# Strand, loop and helix contacts of a minibinder on a DUF190 protein

## The target surface

The binder covers the C-terminal strand of a DUF190 domain-containing protein from Bacillota, together with the surface beside it. This strand mixes hydrophobic and acidic side chains and presents a backbone edge for hydrogen bonding.

Target sequence: MKSMPAKRLTIYVGEGVKWQGKALYHALVLKLKEAGLAGVTVIRGIEGYGKRNSIYAARIIDLSYDLPVIVEAVDRAEKVASVLPEVQAMVSQGLITVSDVEIIIHEDNL

Starting minibinder: SKRLLRIMLIKEIVDGQVKFQALIGVIEEGEEWIEYELNVLLEATTVEDAIEEGKRIWREHNN

Predicted starting complex, target first:
Amino acid sequence: MKSMPAKRLTIYVGEGVKWQGKALYHALVLKLKEAGLAGVTVIRGIEGYGKRNSIYAARIIDLSYDLPVIVEAVDRAEKVASVLPEVQAMVSQGLITVSDVEIIIHEDNL
Amino acid sequence: SKRLLRIMLIKEIVDGQVKFQALIGVIEEGEEWIEYELNVLLEATTVEDAIEEGKRIWREHNN
């Protein structure tokens, strides 16, 4: 099994933030899907996770009292780069990070 | 169409130690996009052990 280089795109936004009439985090998922990114995950902040997310959520809460939602995608650098300008335009209040990761994909019969 | 279990391991080295995060979900054969159901930090430190740990976690999730 062979490892591959990849990029992790991580987007932190408030749960209640809207984009064109729908939840921003959902719009981000759809945008990443349209761009063909394979590894999209949505993580919702809850009480107990809040201490690490509380510093970020406190900044969002100061503006809107929203709980943080994390949208994460992992794919090749070219795909992440292709969608990043649109993601940056959609996320006016939030945090976007891109990091290098090494991935291994395993598939098996159910 | 045929459905497969996909485990994507994300490998990092933290303080000289190998760490694995696993994204686990079901993909239909021929699809490229997947919404992973599980995102977990693993205890395993080798690829082979991480895959087996991911399979165990998946089975427990679907119990």
């Amino acid at each position: 099994m062979k490892s591959m280089p990849a990029k992790r795109l991580t987007i932190y936004v408030g749960e209640g933030v809207k984009w064109q009439g729908k939840a921003l985090y959902h719009a981000l998922v759809l945008k990443l899907k349209e761009a063909g990114l394979a590894g999209v995950t949505v993580i919702r902040g809850i009480e107990g996770y809040g201490k690490r997310n509380s510093i970020y959520a406190a900044r969002i809460i100061d503006l809107s009292y929203d709980l943080p939602v994390i949208v994460e995608a992992v794919d090749r650098a070219e795909k992440v780069a292709s969608v990043l300008p649109e993601v940056q335009a959609m996320v006016s209040q939030g945090l976007i990070t891109v990091s290098d990761v090494e991935i291994i994909i395993h598939e098996d019969n159910l | 169409s045929k459905r497969l279990l996909r485990i994507m391991l994300i490998k990092e080295i933290v303080d000289g130690q190998v760490k694995f995060q696993a994204l686990i979900g079901v993909i239909e054969e021929g699809e490229e996009w997947i919404e992973y159901e599980l995102n977990v930090l693993l205890e395993a430190t080798t690829v082979e052990d991480a895959i087996e740990e991911g399979k165990r976690i998946w089975r427990e999730h679907n119990n």

Initially, binder Leu5, Ile7, Leu9 and Lys11 pair through their backbones with target Asp108, His106, Ile104 and Glu102, respectively. A binder helix and loop add further contacts. All structures here are predicted, and every effect comes from a computed assessment of the interface rather than a measurement. Each mutant is made from, and compared with, the best binder so far, called the working design.

## The paired strand and its flanks

The mutant combining Ile34 to Ala with Trp58 to Tyr is indistinguishable from the starting design in predicted binding. Ile34, in the binder loop, only grazes target Val40, as helical Trp58 does target Leu110. Neither replacement keeps a steady contact, but there is probably little to lose. The starting design is retained.

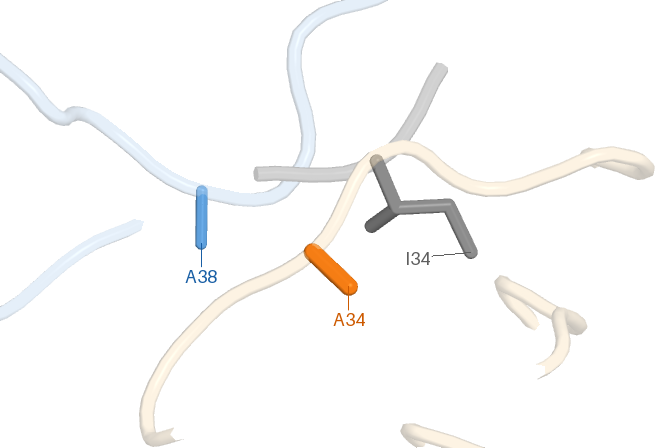
Ile34 to Ala near target Ala38, with the old side chain gray, the new one orange and the target blue. Dashes in these pictures mark polar contacts in a single prediction; some don't hold up in repeat predictions, and the text doesn't count them.

With Leu5 to His, Arg6 to Asn and Leu9 to Tyr, the complex is predicted to be far looser. In the binder's first strand, the two leucines rest against target Leu110 and Ile104, while Arg6 forms a salt bridge with target Glu107. The mutant cannot be placed reliably, so lost hydrophobic and charge complementarity is only a plausible explanation.

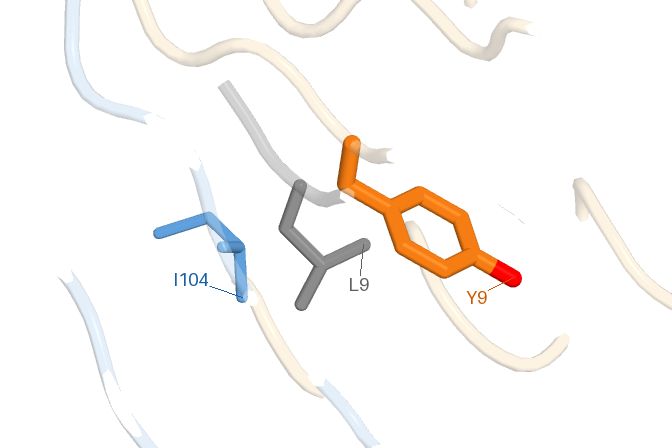
Leu9 to Tyr beside target Ile104.

Val18 to Thr, Ile34 to Val and Ile51 to Met are modeled next, and they appear to enhance binding. Position 18, in the second strand, has no stable target contact with either residue, and the light touch at position 34 moves from target Val40 to Ala38 and Gly39. In the helix, Met51 meets target Met1 and His106 just as isoleucine does. Flexible methionine may fit better, but the contacts single out no cause. All three mutations enter the working design.

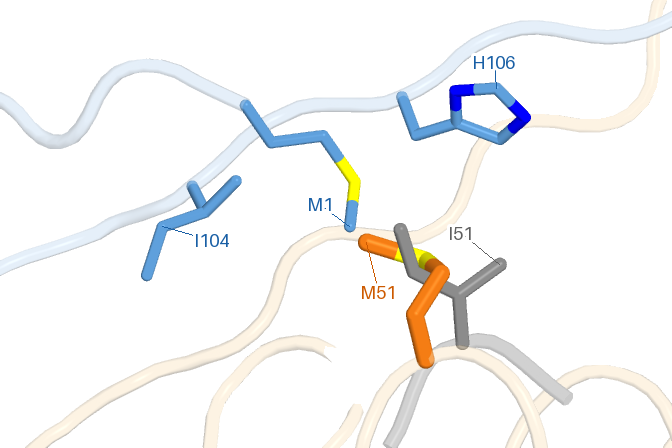
Ile51 to Met among target Met1, Ile104 and His106.

Gln21 to Arg with Gly54 to Ala is predicted to be a large improvement. Position 21, in the second strand, trades a hydrogen bond to target Arg8 for a close approach of like charges, which hardly explains a gain. Ala54 makes no steady target contact, though alanine may stabilize the helix relative to glycine. Elsewhere, binder Arg3 and Arg6 gain hydrogen bonds to the backbones of target Leu110 and Ala38, while binder Lys2 loses one to target Asn109. Neither mutation can be credited alone, and both are carried forward.

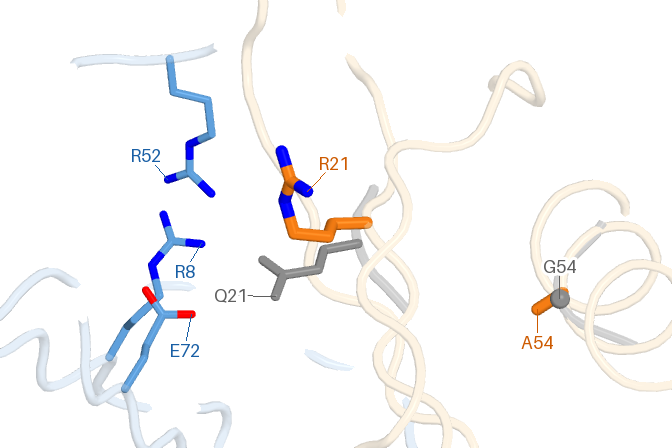
Gln21 to Arg and Gly54 to Ala, with target Arg8, Arg52 and Glu72.

Set against this working design, the mutant bearing Leu5 to Tyr, Arg6 to Asn and Glu12 to Trp has far inferior predicted binding. Tyr5 keeps the strand pairing and touches more of the target. However, neutral Asn6 offers target Glu107 a hydrogen bond in place of a salt bridge, and Trp12 merely brushes target Arg8, the glutamate's former partner. Losing two charge pairs may outweigh the added packing.

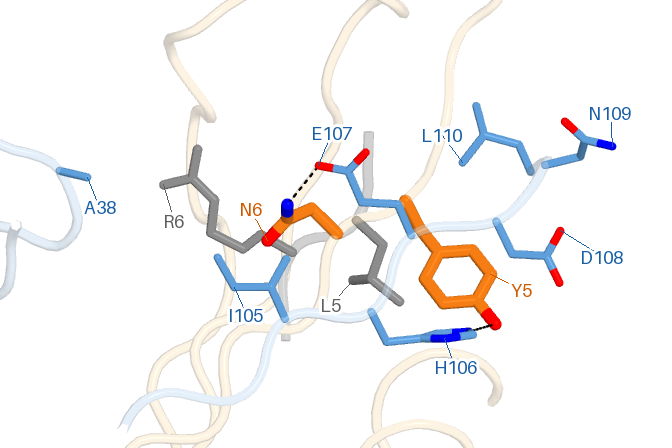
Leu5 to Tyr and Arg6 to Asn, with target Ala38 and Ile105 through Leu110.

## The binder loop and helix

The complex bearing Phe20 to Tyr and Tyr36 to Pro is expected to be much looser. Either ring at position 20, in the second strand, only skims target Ile104. In the working design's loop, Tyr36 lies against target Gly39 and Val40 and shares a backbone hydrogen bond with the latter. Proline holds no steady contact, plausibly because it lacks both the aromatic ring and an amide hydrogen.

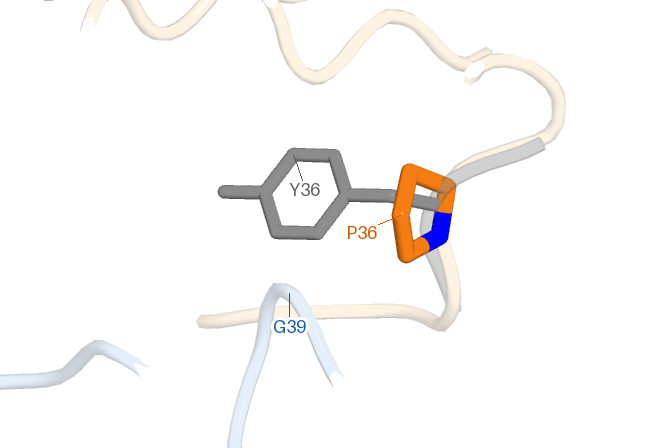
Tyr36 to Pro near target Gly39, with the old binder laid onto the new pose.

When Trp33 to Pro, Tyr36 to Phe and Met51 to Ile are modeled, they appear to impair binding severely. Binder Trp33 covers a largely nonpolar patch formed by target Val29, Leu32, Lys33, Leu37, Gly39 and Val40, which proline leaves altogether. Phe36 shifts to target Ala38 and loses its backbone bond. Position 51 keeps its partners, so the loop is the likelier source of the loss.

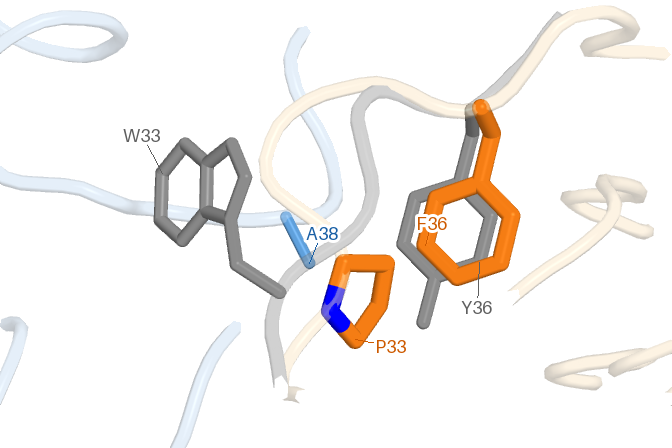
Trp33 to Pro and Tyr36 to Phe near target Ala38, with the old binder overlaid on the new pose.

Val34 to Ala, Glu35 to Asp and Met51 to Ile together are a large predicted setback. In the working design, Val34 makes backbone hydrogen bonds with target Ala38 and Val40, and binder Glu35 leans on that same valine. Both shorter replacements disengage, while Ile51 retains the helix contacts. The loop's side chains may therefore help to position its backbone.

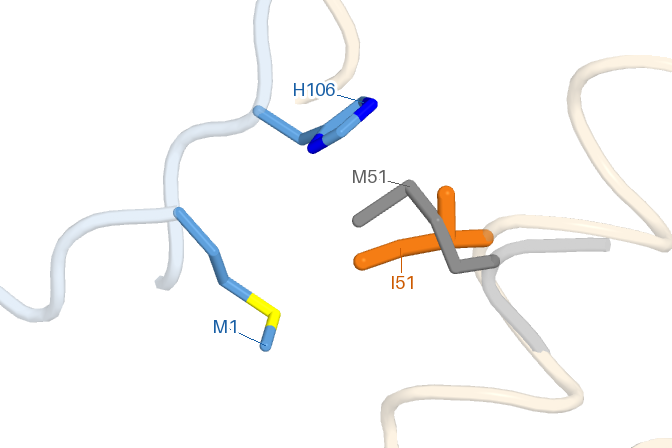
Met51 to Ile beside target Met1 and His106, with the old binder overlaid on the new pose.

For Lys11 to Arg with Tyr36 to Asn, computed binding falls far below that of the working design. Arg11 preserves the strand's backbone bond and salt bridge with target Glu102. Asn36, however, makes only glancing contact with target Ala38 through Thr41, and binder Trp33 loses some packing. A small polar residue probably supports the loop less well than tyrosine.

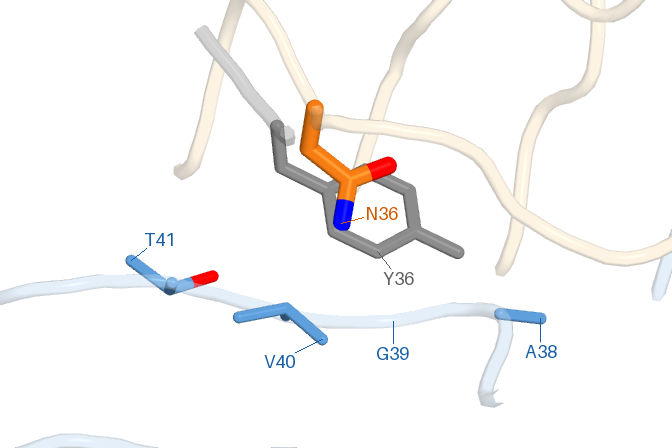
Tyr36 to Asn beside target Ala38, Gly39, Val40 and Thr41.

With Leu4 to Lys and Lys55 to Tyr, the complex is predicted to be about as tight as before. At the start of the strand, Lys4 exchanges packing against target Asn109 for faint contacts along the target's tail. In the helix, Tyr55 stays against target His106 and adds hydrogen bonds to it and to target Asp108. These changes may cancel, or each may matter little, and neither is kept.

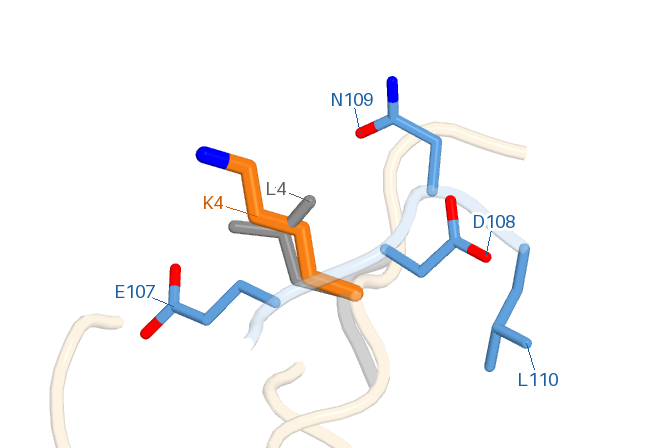
Leu4 to Lys alongside target Glu107 through Leu110.

## The hydrophobic patches under strand and loop

Modeled together, Arg6 to Ile, Met8 to Tyr and Trp33 to Val appear to weaken binding greatly. The mutations remove the charge that pairs with target Glu107, replace the methionine lying on target Val74, Ile103 and Ile105, and shrink the loop's large aromatic residue. No dependable binding geometry emerges, so the loss cannot be traced to particular contacts.

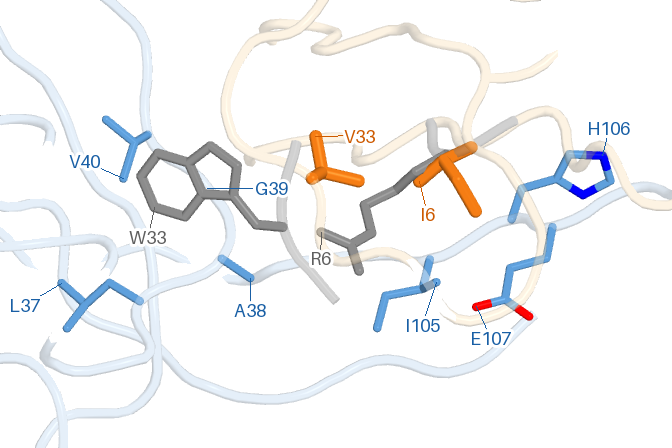
Trp33 to Val and Arg6 to Ile, with target Leu37 through Val40 and Ile105 through Glu107.

Met8 to Val with Val34 to Thr is predicted to be a major setback. Of methionine's three partners, the shorter Val8 reaches only target Ile103. Thr34, although similar to valine in shape, loses the backbone bonds to target Ala38 and Val40. Either change could account for the decline.

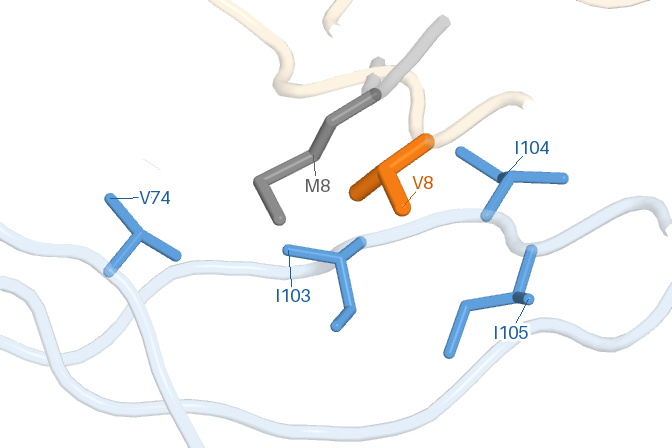
Met8 to Val facing target Val74 and Ile103 through Ile105.

The mutant carrying Arg3 to Leu, Met8 to Leu and Glu35 to Leu is far inferior to the working design in predicted binding. Yet Leu3, near the binder's N terminus, still pairs with target Leu110, Leu8 keeps all three hydrophobic partners, and Leu35 still meets target Val40. Binder Asn39 does lose touch with target Thr41, but the contacts do not explain so large an effect.

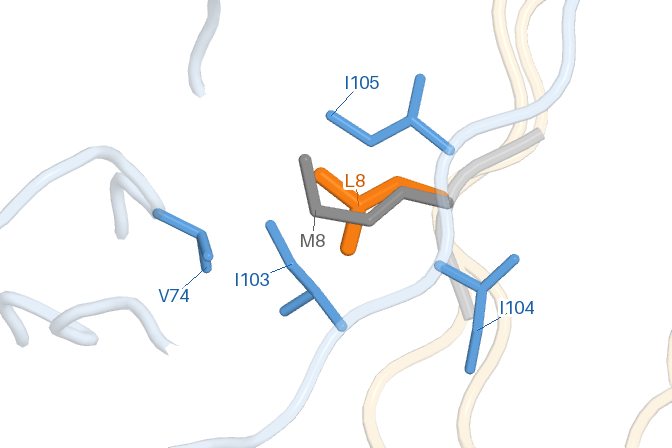
Met8 to Leu facing target Val74 and Ile103 through Ile105.

The complex formed with Trp33 to Lys and Val34 to Phe is expected to be considerably looser. Lys33 contacts only target Gly36, abandoning the patch that tryptophan covers. Phe34 touches target Ala38 but makes neither of valine's backbone bonds. A slender charged chain is probably a poor substitute for a broad indole ring, and the added bulk next to it may also displace the loop.

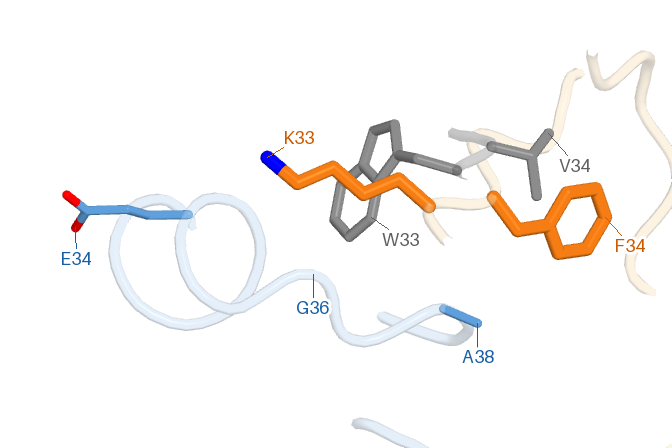
Trp33 to Lys and Val34 to Phe near target Glu34, Gly36 and Ala38, with the old binder overlaid on the new pose.

In the model, Arg21 to Gln with Trp33 to Glu appears to impair binding sharply. Gln21 recovers its hydrogen bond to target Arg8, but Glu33 finds no lasting partner, and the binder shifts on the target. A carboxylate is presumably ill suited to the nonpolar patch, although the reversion at position 21 may contribute.

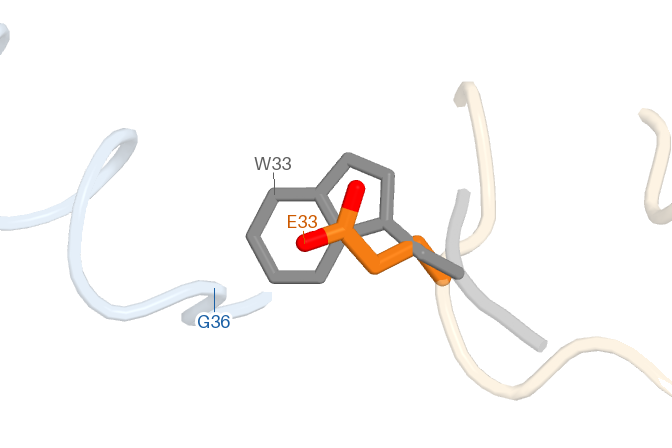
Trp33 to Glu near target Gly36, with the old binder overlaid on the new pose.

Met8 to Tyr with Glu35 to Phe is computed to be a large step backward. Tyr8 keeps target Ile103 and Ile105 but loses target Val74, and Phe35 gives up the contact with target Val40. Binder Arg6 and Trp33 also shed contacts, suggesting that one or both rigid rings disturb the fit more widely.

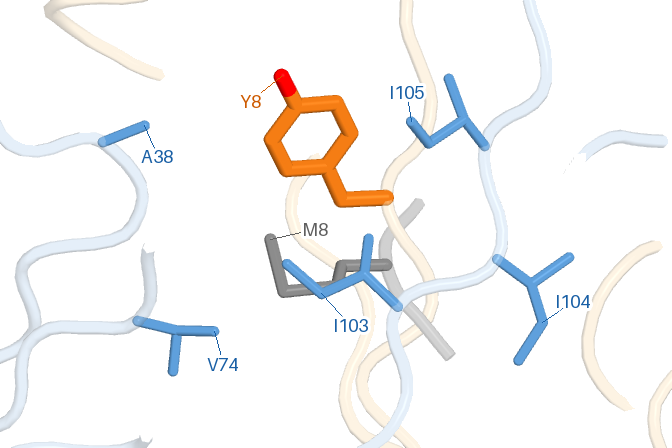
Met8 to Tyr with target Ala38, Val74 and Ile103 through Ile105.

Compared with the working design, the mutant with Leu5 to Tyr, Tyr36 to Lys and Lys55 to Ala shows much poorer predicted binding. Tyr5 again spreads over the target's tail. Lys36 hydrogen bonds to the backbone of target Val40 but lacks tyrosine's packing, and Ala55 no longer reaches target His106. The extra strand contact does not seem to compensate, and may itself be unfavorable.

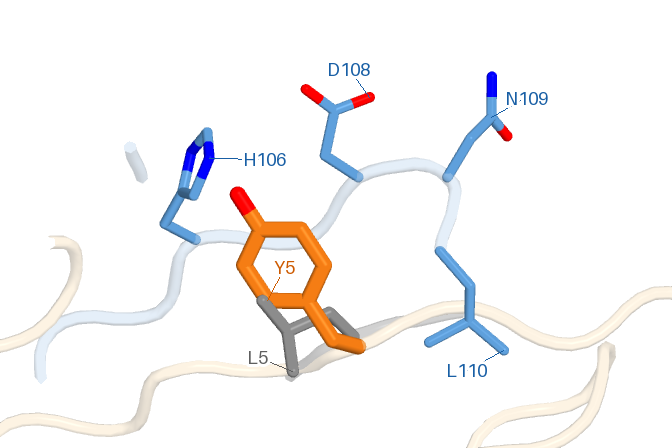
Leu5 to Tyr with target His106 and Asp108 through Leu110, the old binder overlaid on the new pose.

With Leu9 to Lys and Trp33 to Leu, the predicted complex is far looser. Lys9 preserves both backbone pairing and packing with target Ile104, though it brings a charge to a nonpolar contact. Leu33 makes no stable contact, and binder Val34 loses its bond to target Ala38. Hydrophobicity alone therefore seems insufficient at position 33.

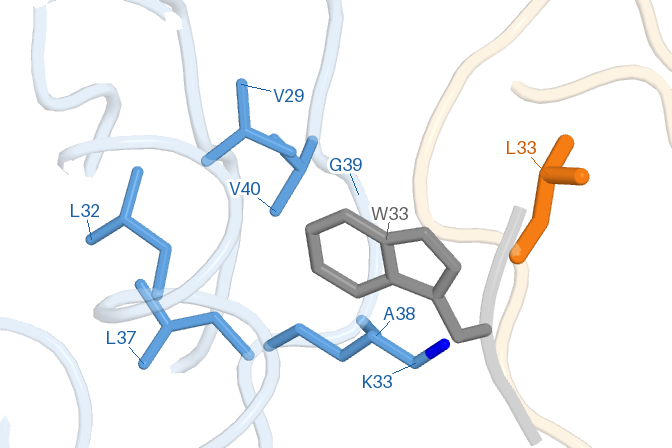
Trp33 to Leu with target Val29, Leu32, Lys33 and Leu37 through Val40.

## The interface as a whole

The best design carries Val18 to Thr, Gln21 to Arg, Ile34 to Val, Ile51 to Met and Gly54 to Ala. Its interface is modeled with confidence, and its predicted binding is far better than that of the starting design.

Final minibinder: SKRLLRIMLIKEIVDGQTKFRALIGVIEEGEEWVEYELNVLLEATTVEDAMEEAKRIWREHNN

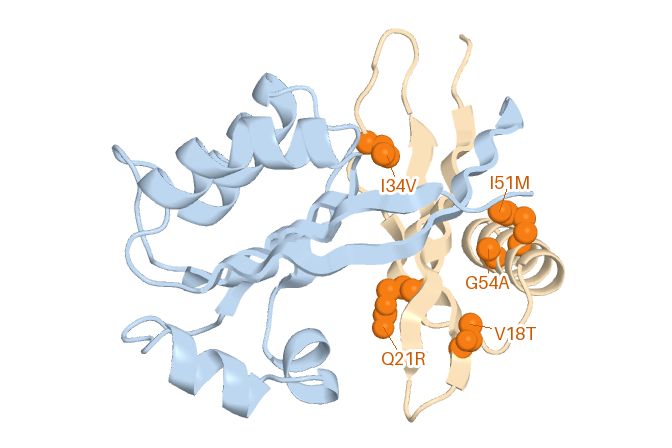
The final complex, with the target pale blue, the binder pale orange and side chains that differ from the start as orange spheres.

Because every mutant combines several mutations, preferences at single positions remain inferences. The predictions favor a binder strand paired along target Glu102 to Leu110, with leucines at binder positions 5 and 9 and a flexible methionine at position 8. Binder Arg6, Lys11 and Glu12 supply charges complementary to target Glu107, Glu102 and Arg8. Binder Met51, Ala54 and Arg21 accompany the predicted gains, while positions 4 and 58 appear tolerant.

In the binder loop, the predictions favor Trp33 on the nonpolar patch, followed by Val34, Glu35 and Tyr36 held against target Ala38 to Val40. They argue against smaller or charged replacements for the two aromatic residues, proline at either position, substitution of Met8, and removal of the strand's salt bridges.